Q: How does this 70-residue minibinder sit on its target, the VIT domain of human inter-alpha-trypsin inhibitor heavy chain H3?

Target: LLGKRSLPEGVANGIEVYSTKINSKVTSRFAHNVVTMRAVNRADTAKEVSFDVELPKTAFITNFTLTIDGVTYPGNVKEKEVAKKQYEKAVSQGKTAGLVKASGRKLEKFTVSVNVAAGSKVTFELTYEE

Starting design: MRRFILLVGKDYIVRIYEDEEGNVHILISLLENFPEEIRKAAREGDEEKLRELLSEYFGEEELKNFIFQN

The predicted pose of the binder on its target:
């Protein structure tokens, strides 16, 4: 009923990103960063979701986790390679290229794909240093 | 047909879109690497200025679903 009173903005194909947070601790020489994103599948079917993070080449990823419905999977899973075709398609549509131009430097993507069951919540957490 | 959503917070930009196969892509870009005027507008919550600055990089359809997140 609550969903019927207001269609949430920020819902794409049933997937809603409802929290994005970046926590940084900076010392004189290093930044330690944790990116946390939470999403929910509001559709009645499973959806494949790709989490992509644009990082400078100098960033070192030190940890990665996925939490699905309260169960946390440690992130020693190797980075799932974004197919070169998918990346080139985003660039050809001007979406990624526009932000790369605004940043003024070459960025790399770290990508994890997950199948999110109907009604399930997923939390993506990435830790990196620079 | 496909929904494109641009979420902007104080230190990030998130692009959400559906590809041709129905898969959802959530792309996080970190504002720390962007020009100071964009970073300042985001920190101050100046949504109108953010729309203006980002219009040089995104089209009207992409900015149509622009959502500022605190």
């Amino acid at each position: 009923l609550l969903g019927k009173r207001s269609l949430p903005e920020g819902v794409a194909n049933g997937i809603e990103v409802y929290s994005t947070k970046i926590n940084s601790k900076v010392t004189s020489r290093f930044a330690h960063n944790v990116v946390t994103m939470r999403a929910v599948n509001r559709a009645d079917t499973a959806k494949e979701v790709s989490f992509d993070v644009e990082l400078p080449k100098t960033a070192f990823i030190t940890n990665f986790t996925l939490t699905i419905d309260g169960v946390t999977y440690p992130g020693n899973v190797k980075e799932k390679e974004v197919a070169k075709k998918q990346y080139e398609k985003a660039v050809s549509q001007g979406k990624t290229a526009g932000l790369v131009k605004a940043s003024g430097r070459k960025l790399e993507k770290f990508t994890v794909s997950v199948n999110v069951a109907a009604g399930s919540k997923v939390t993506f957490e990435l830790t990196y240093e620079e | 047909m496909r929904r494109f959503i641009l979420l902007v917070g104080k230190d990030y930009i998130v692009r959400i879109y559906e590809d041709e196969e129905g898969n959802v892509h959530i792309l996080i870009s970190l504002l720390e690497n962007f020009p100071e005027e964009i970073r300042k507008a985001a920190r101050e919550g100046d949504e109108e200025k953010l729309r203006e600055l980002l219009s040089e990089y995104f089209g009207e359809e992409e900015l149509k679903n622009f959502i500022f997140q605190n």

A: The binder's third strand pairs with a target strand, its Val24, Ile26 and Ile28 making backbone hydrogen bonds along target Glu48 to Glu54. Neighboring strands cover target Val11, Val17, Thr20 and Ile22, while a loop and helix meet target Leu99 and Ala102. Every structure and outcome here is computed, not measured in a lab.

Q: The first trial is His25Arg + Ile28Leu. Is binding tighter, looser or the same?

A: Tighter, by prediction. On the third strand, Arg25 keeps the contact with target Ser50 and adds a salt bridge to Asp52. Leu28 retains the backbone pairing and packs against target Val35 and Val53, though not Met37. The charge pair plausibly helps, but neither mutation is isolated. This becomes the parent sequence, on which further mutations are made.

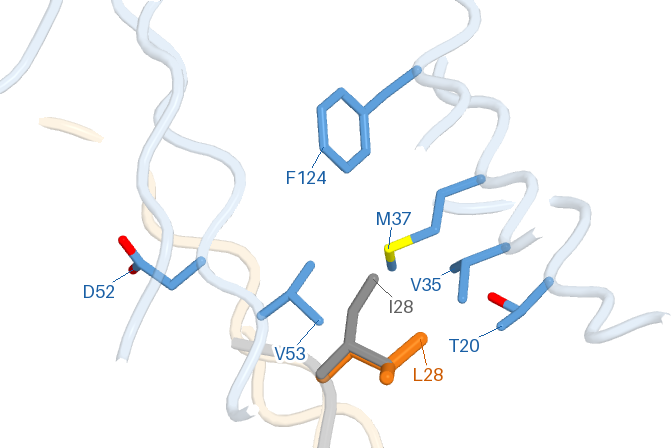
Ile28Leu is shown with the old side chain gray, the new one orange and target residues, including Val35, Met37 and Val53, blue. The close-ups each come from a single predicted structure, whose polar contacts are dashed; the text follows the consensus of the predictions, so the two can differ.

Q: Does Val24Pro + Leu28Glu + Ile67Val compromise recognition of the target?

A: Yes, severely: no reliable binding arrangement is predicted. Binder Val24 and Leu28 pair with the target strand in the parent sequence, and Ile67 touches target Glu9. Proline cannot donate a backbone hydrogen bond and glutamate brings charge to a hydrophobic site, so either could be responsible.

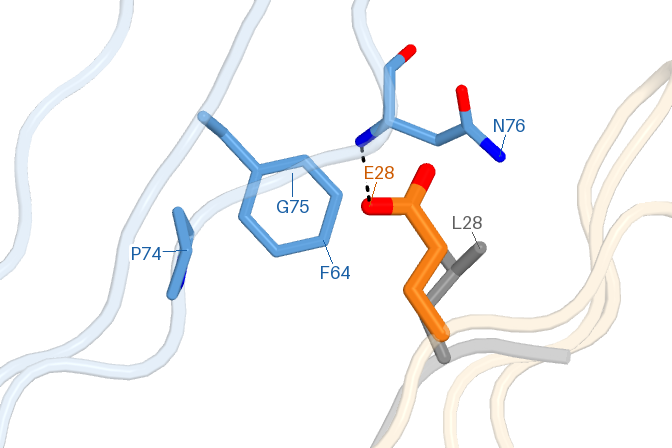
Leu28Glu is shown near target Phe64, Pro74 and Asn76, with the old binder laid onto the new pose.

Q: How does Ile26Met change binding?

A: It sharply erodes predicted binding, leaving the binder's placement uncertain. Ile26 sits midway along the paired strand, against target Val17, Met37, Val49 and Phe51. That pocket apparently prefers a branched, strand-favoring side chain to a longer, flexible one.

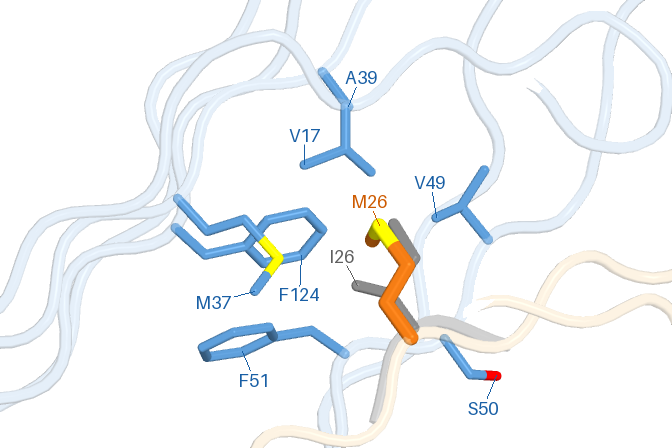
Ile26Met is shown with target Val17, Met37, Val49 and Phe51.

Q: What is the verdict on Val14Ile?

A: Modelled binding is tighter, and the mutation is carried forward. This second-strand residue trades contact with target Met37 for Thr20. Its extra carbon may fill that space better while preserving the branching that suits a strand.

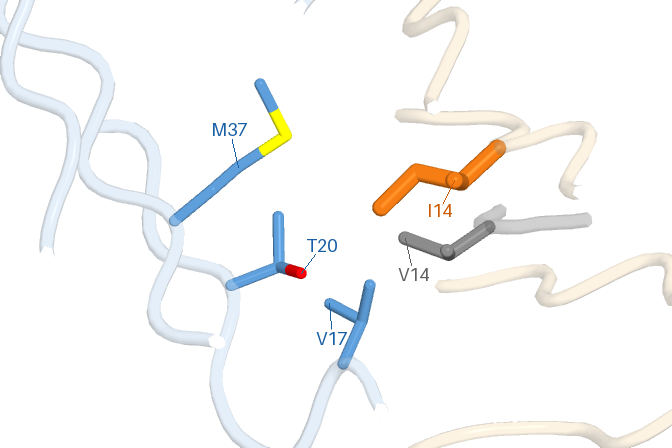
Val14Ile is shown with target Val17, Thr20 and Met37.

Q: Does recognition suffer with Asn23Arg + Leu27Glu + Asn33Gln?

A: No, predicted recognition is about the same, so the parent sequence stays. Arg23 touches target Glu48, as asparagine does. Leu27 lies against target Asp52, Glu54 and Lys109; Glu27 bonds to Lys109 and Thr96 but sits near both acids. In the loop, Gln33 gains a hydrogen bond to target Arg105. Gains and repulsion may cancel.

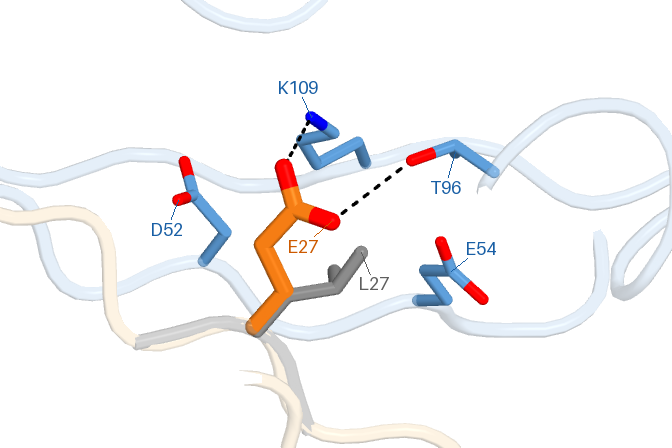
Leu27Glu is shown with target Asp52, Glu54, Thr96 and Lys109.

Q: Briefly, what does Ile14Val + Asn33Gln do?

A: It leaves computed binding roughly as is, and is not kept. Val14 only grazes target Thr20, while Gln33 reaches target Pro56, Arg105 and Leu107, where asparagine makes little contact. Better loop contacts may offset the loss of isoleucine.

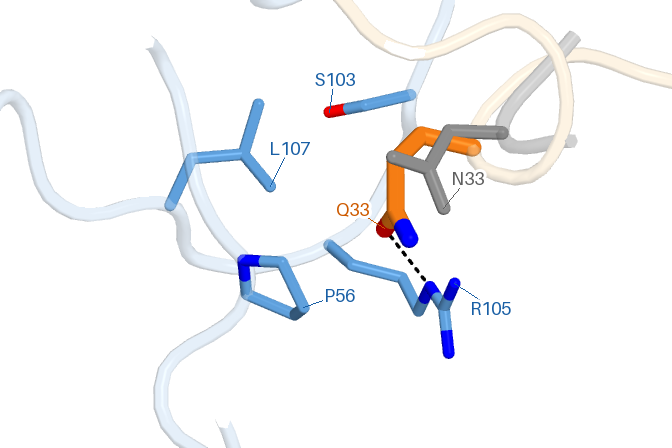
Asn33Gln is shown with target Pro56, Arg105 and Leu107.

Q: Tighter, looser or the same for Ile16Gln + Leu27Glu + Asn65Glu?

A: About the same in the prediction, with a shifted pose, and the parent sequence stands. On the second strand, Gln16 exchanges packing against target Val17 for a hydrogen bond to the Ile15 backbone. Glu27 sits near negatively charged target Asp52, and Glu65 newly reaches the backbone of target Glu9 and Gly10. Their effects cannot be separated here.

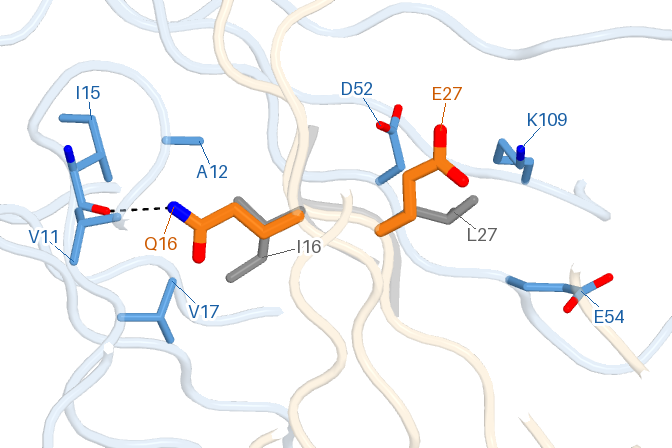
Leu27Glu and Ile16Gln are shown with target Ile15, Val17, Asp52 and Glu54.

Q: Does Asn65Glu alone compromise recognition?

A: Yes, predicted recognition declines. Neither side chain at this fourth-strand position holds a steady target contact, so the cause is unclear. Elsewhere, binder Tyr57 and Phe58 lose their packing against target Leu99.

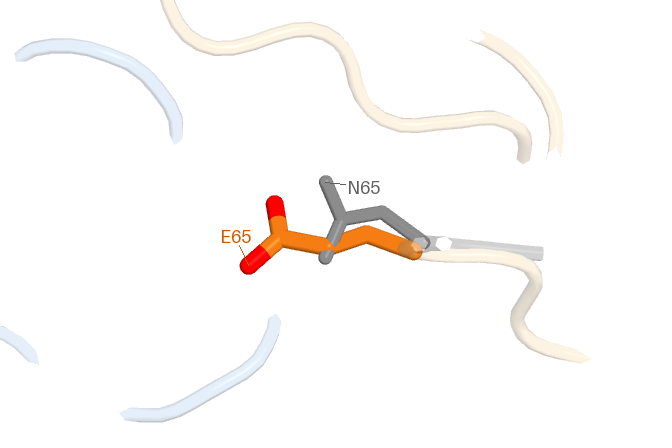
Asn65Glu is shown with no target residue close enough to draw.

Q: How does Arg3Val + Ile14Ser + Glu62Asp affect binding?

A: It erodes modelled binding. Val3 loses arginine's hydrogen bond to the target Val11 backbone, Ser14 gives up target Thr20, and Asp62 loses a faint touch on target Lys95. Each side chain is shorter, and the blame may be shared.

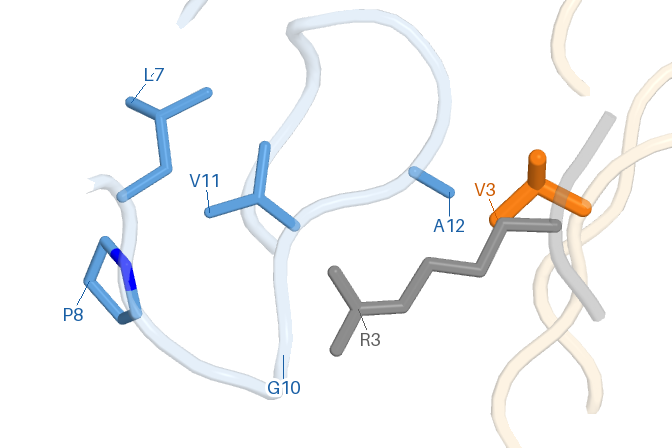
Arg3Val is shown with target Gly10, Val11 and Ala12.

Q: And the verdict on Arg3Ser alone?

A: Looser, as predicted. Serine in this loop seems too short to bond to the target Val11 backbone, and merely brushes Ala12 and Asn13. The salt bridge from binder Arg15 to target Glu54 also disappears.

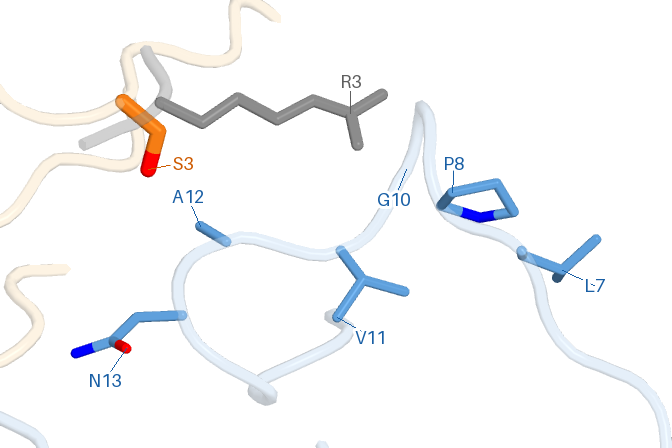
Arg3Ser is shown with target Val11, Ala12 and Asn13.

Q: Is recognition compromised by Tyr12Gln?

A: Yes, it is expected to weaken. On the second strand, tyrosine covers target Thr20 and Ile22, whereas glutamine keeps only Thr20. A broad ring probably suits that partly hydrophobic surface better than an amide.

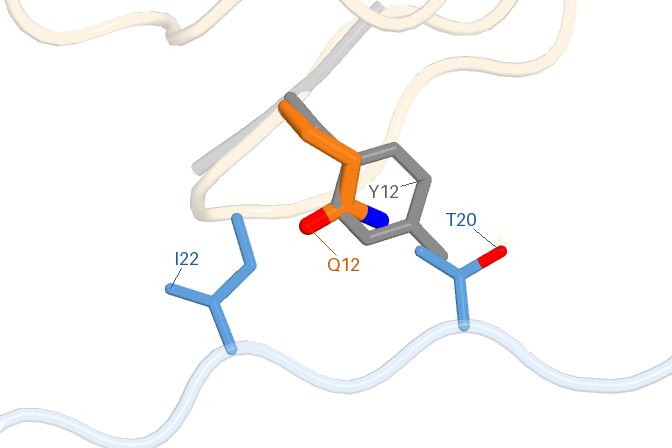
Tyr12Gln is shown with target Thr20 and Ile22.

Q: What does Pro35Ile do to binding?

A: It greatly erodes predicted binding and shifts the pose. Proline only brushes target Ala102 and isoleucine finds no steady partner, so direct contacts explain little. Proline's rigidity may hold the binder's loop in shape.

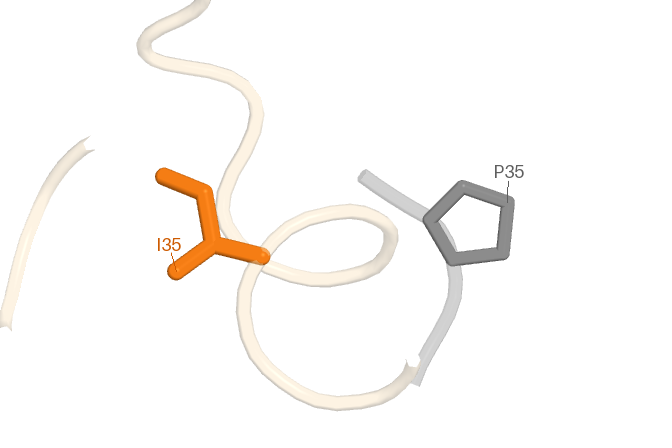
Pro35Ile is shown with the old binder laid onto the new pose and no target residue close enough to draw.

Q: Is Asn23Arg + Ser29Ala tighter, looser or the same?

A: Computed binding is looser. Arg23 extends its contact from target Glu48 to Val49 and Ser50, but nears positively charged Lys85. Ala29 touches target Leu99 and loses serine's hydrogen bond to Glu54, which also loses its bridge to binder Arg15. Depriving that acid of partners may be the cost.

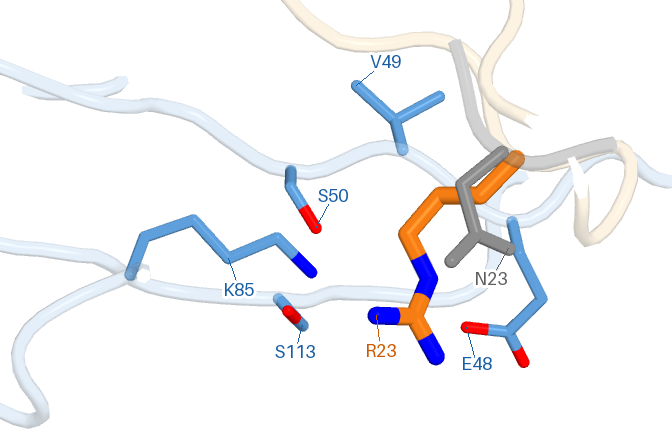
Asn23Arg is shown with target Glu48, Val49, Ser50 and Lys85.

Q: Does Asn23Asp + Arg25Phe compromise recognition?

A: Yes, according to the prediction. Asp23 puts negative charge beside target Glu48, and Phe25 still touches target Ser50 but forfeits the salt bridge to Asp52. Both seem poor matches for this acidic strand.

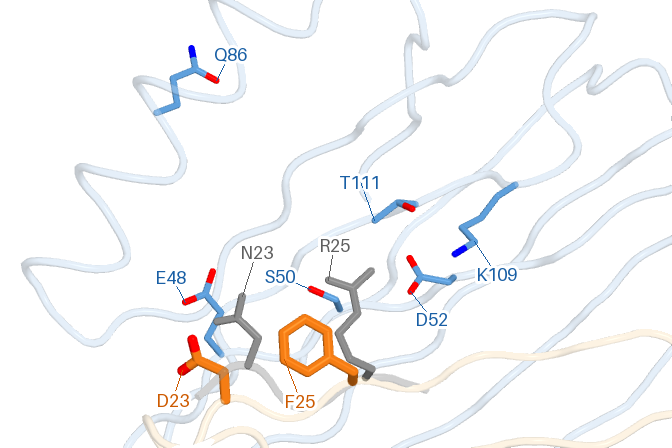
Arg25Phe and Asn23Asp are shown with target Glu48, Ser50 and Asp52.

Q: How does Leu6Met + Leu27Glu change binding?

A: It erodes modelled binding badly, and the pose moves. Binder position 6, on the first strand, has no steady target contact either way. Glu27 bridges to target Lys109 but faces Asp52 and Glu54. Repulsion may contribute, yet earlier combinations tolerate Glu27, so an indirect effect of Met6 is also possible.

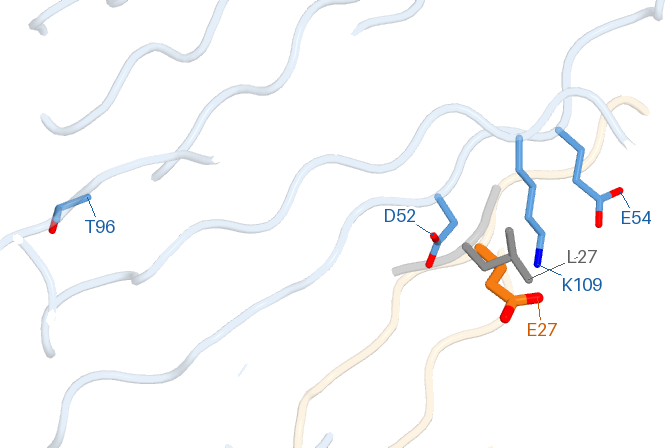
Leu27Glu is shown with target Asp52, Glu54 and Lys109.

Q: What is the verdict on Ile16Gln + Asn23Arg + Asn65Glu?

A: Tighter by prediction, and it becomes the parent sequence. Gln16 replaces packing against target Ala12 and Val17 with hydrogen bonds to Asn13 and the Ile15 backbone. Arg23 lies along target Glu48 to Ser50 and gains a salt bridge to Glu48. Glu65 has no steady contact and is unfavorable alone, so the other mutations are likelier contributors, though neither is isolated.

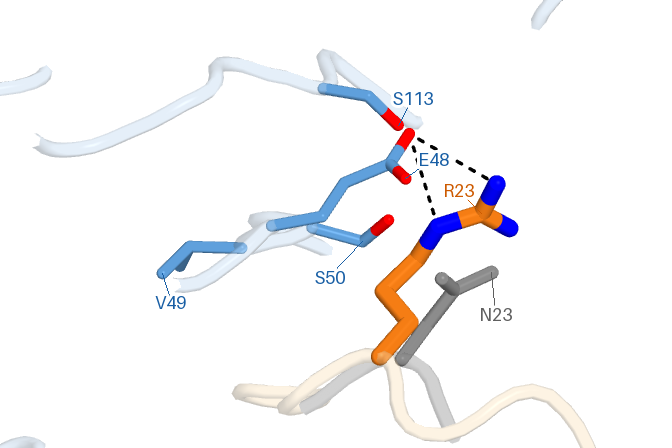
Asn23Arg is shown with target Glu48, Val49 and Ser50.

Q: Does Leu30Tyr compromise recognition?

A: Yes, predicted recognition falls. At the end of the third strand, leucine lightly touches target Ile22 and Tyr128. Tyrosine packs against both and hydrogen-bonds to Tyr128, but the pose shifts and binder Asp11 and Gln69 lose contacts. The ring may be too bulky for the original fit.

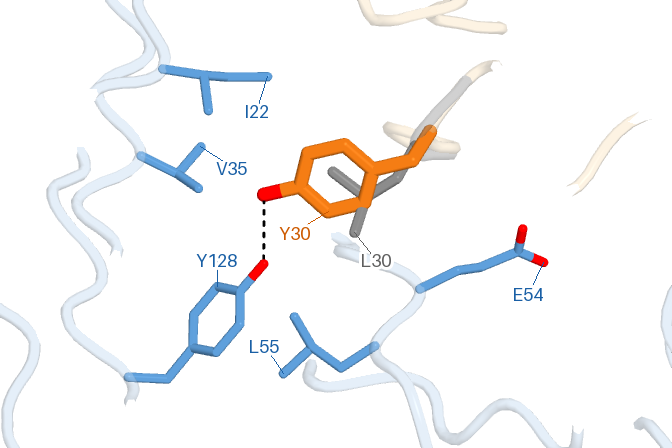
Leu30Tyr is shown with target Ile22, Leu55 and Tyr128.

Q: What happens to binding with Gln16Phe + Val24Ala + Leu28Pro?

A: Predicted binding erodes drastically, with no dependable placement. Phe16 cannot make glutamine's side-chain hydrogen bonds, Ala24 offers less to target Ile15, and Pro28 lacks the backbone hydrogen used in strand pairing. Proline is a strong suspect, though all three may matter.

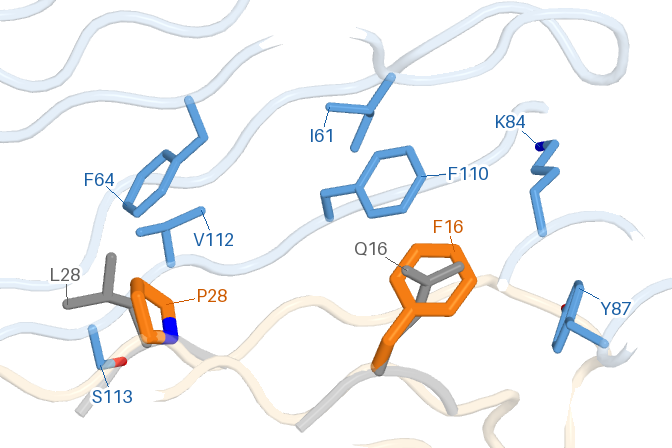
Leu28Pro and Gln16Phe are shown near target Phe64, Tyr87 and Phe110, with the old binder laid onto the new pose.

Q: Which design comes out best overall?

A: The one carrying Val14Ile + Ile16Gln + Asn23Arg + His25Arg + Ile28Leu + Asn65Glu. Its interface is confidently modelled, and its predicted binding is far better than the starting design's.

Final design: MRRFILLVGKDYIIRQYEDEEGRVRILLSLLENFPEEIRKAAREGDEEKLRELLSEYFGEEELKEFIFQN

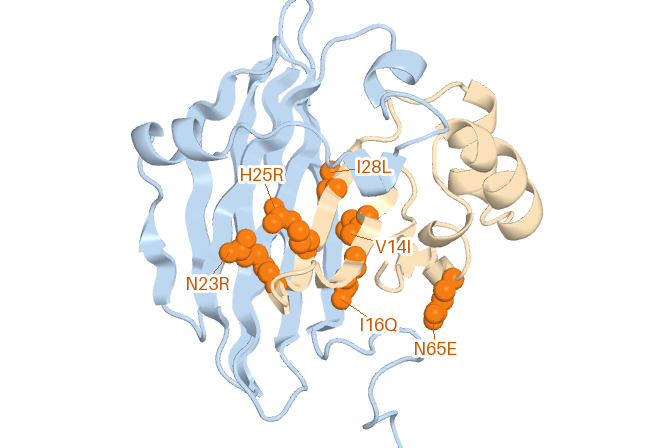
The final complex is shown with the target pale blue, the binder pale orange and side chains that differ from the start as orange spheres.

Q: What does this target want from a binder?

A: The predictions favor a strand paired along target Glu48 to Glu54, with branched hydrophobic side chains on one face: binder Val24, Ile26, and leucine or isoleucine at 28. On the other face, they favor binder Arg25 near target Asp52, uncharged Leu27, and Ser29 bonding to target Glu54. Binder Arg23 can pair with target Glu48, but its value depends on the accompanying mutations.

Beside that strand, they favor the binder's aromatic Tyr12, hydrophobic Ile14 and, in combination, hydrogen-bonding Gln16, with Arg3 and Pro35 retained in the loops. They disfavor methionine at 26 and tyrosine at 30 and, judging from combined mutations, proline in the paired strand or acidic side chains facing its hydrophobic or negatively charged partners.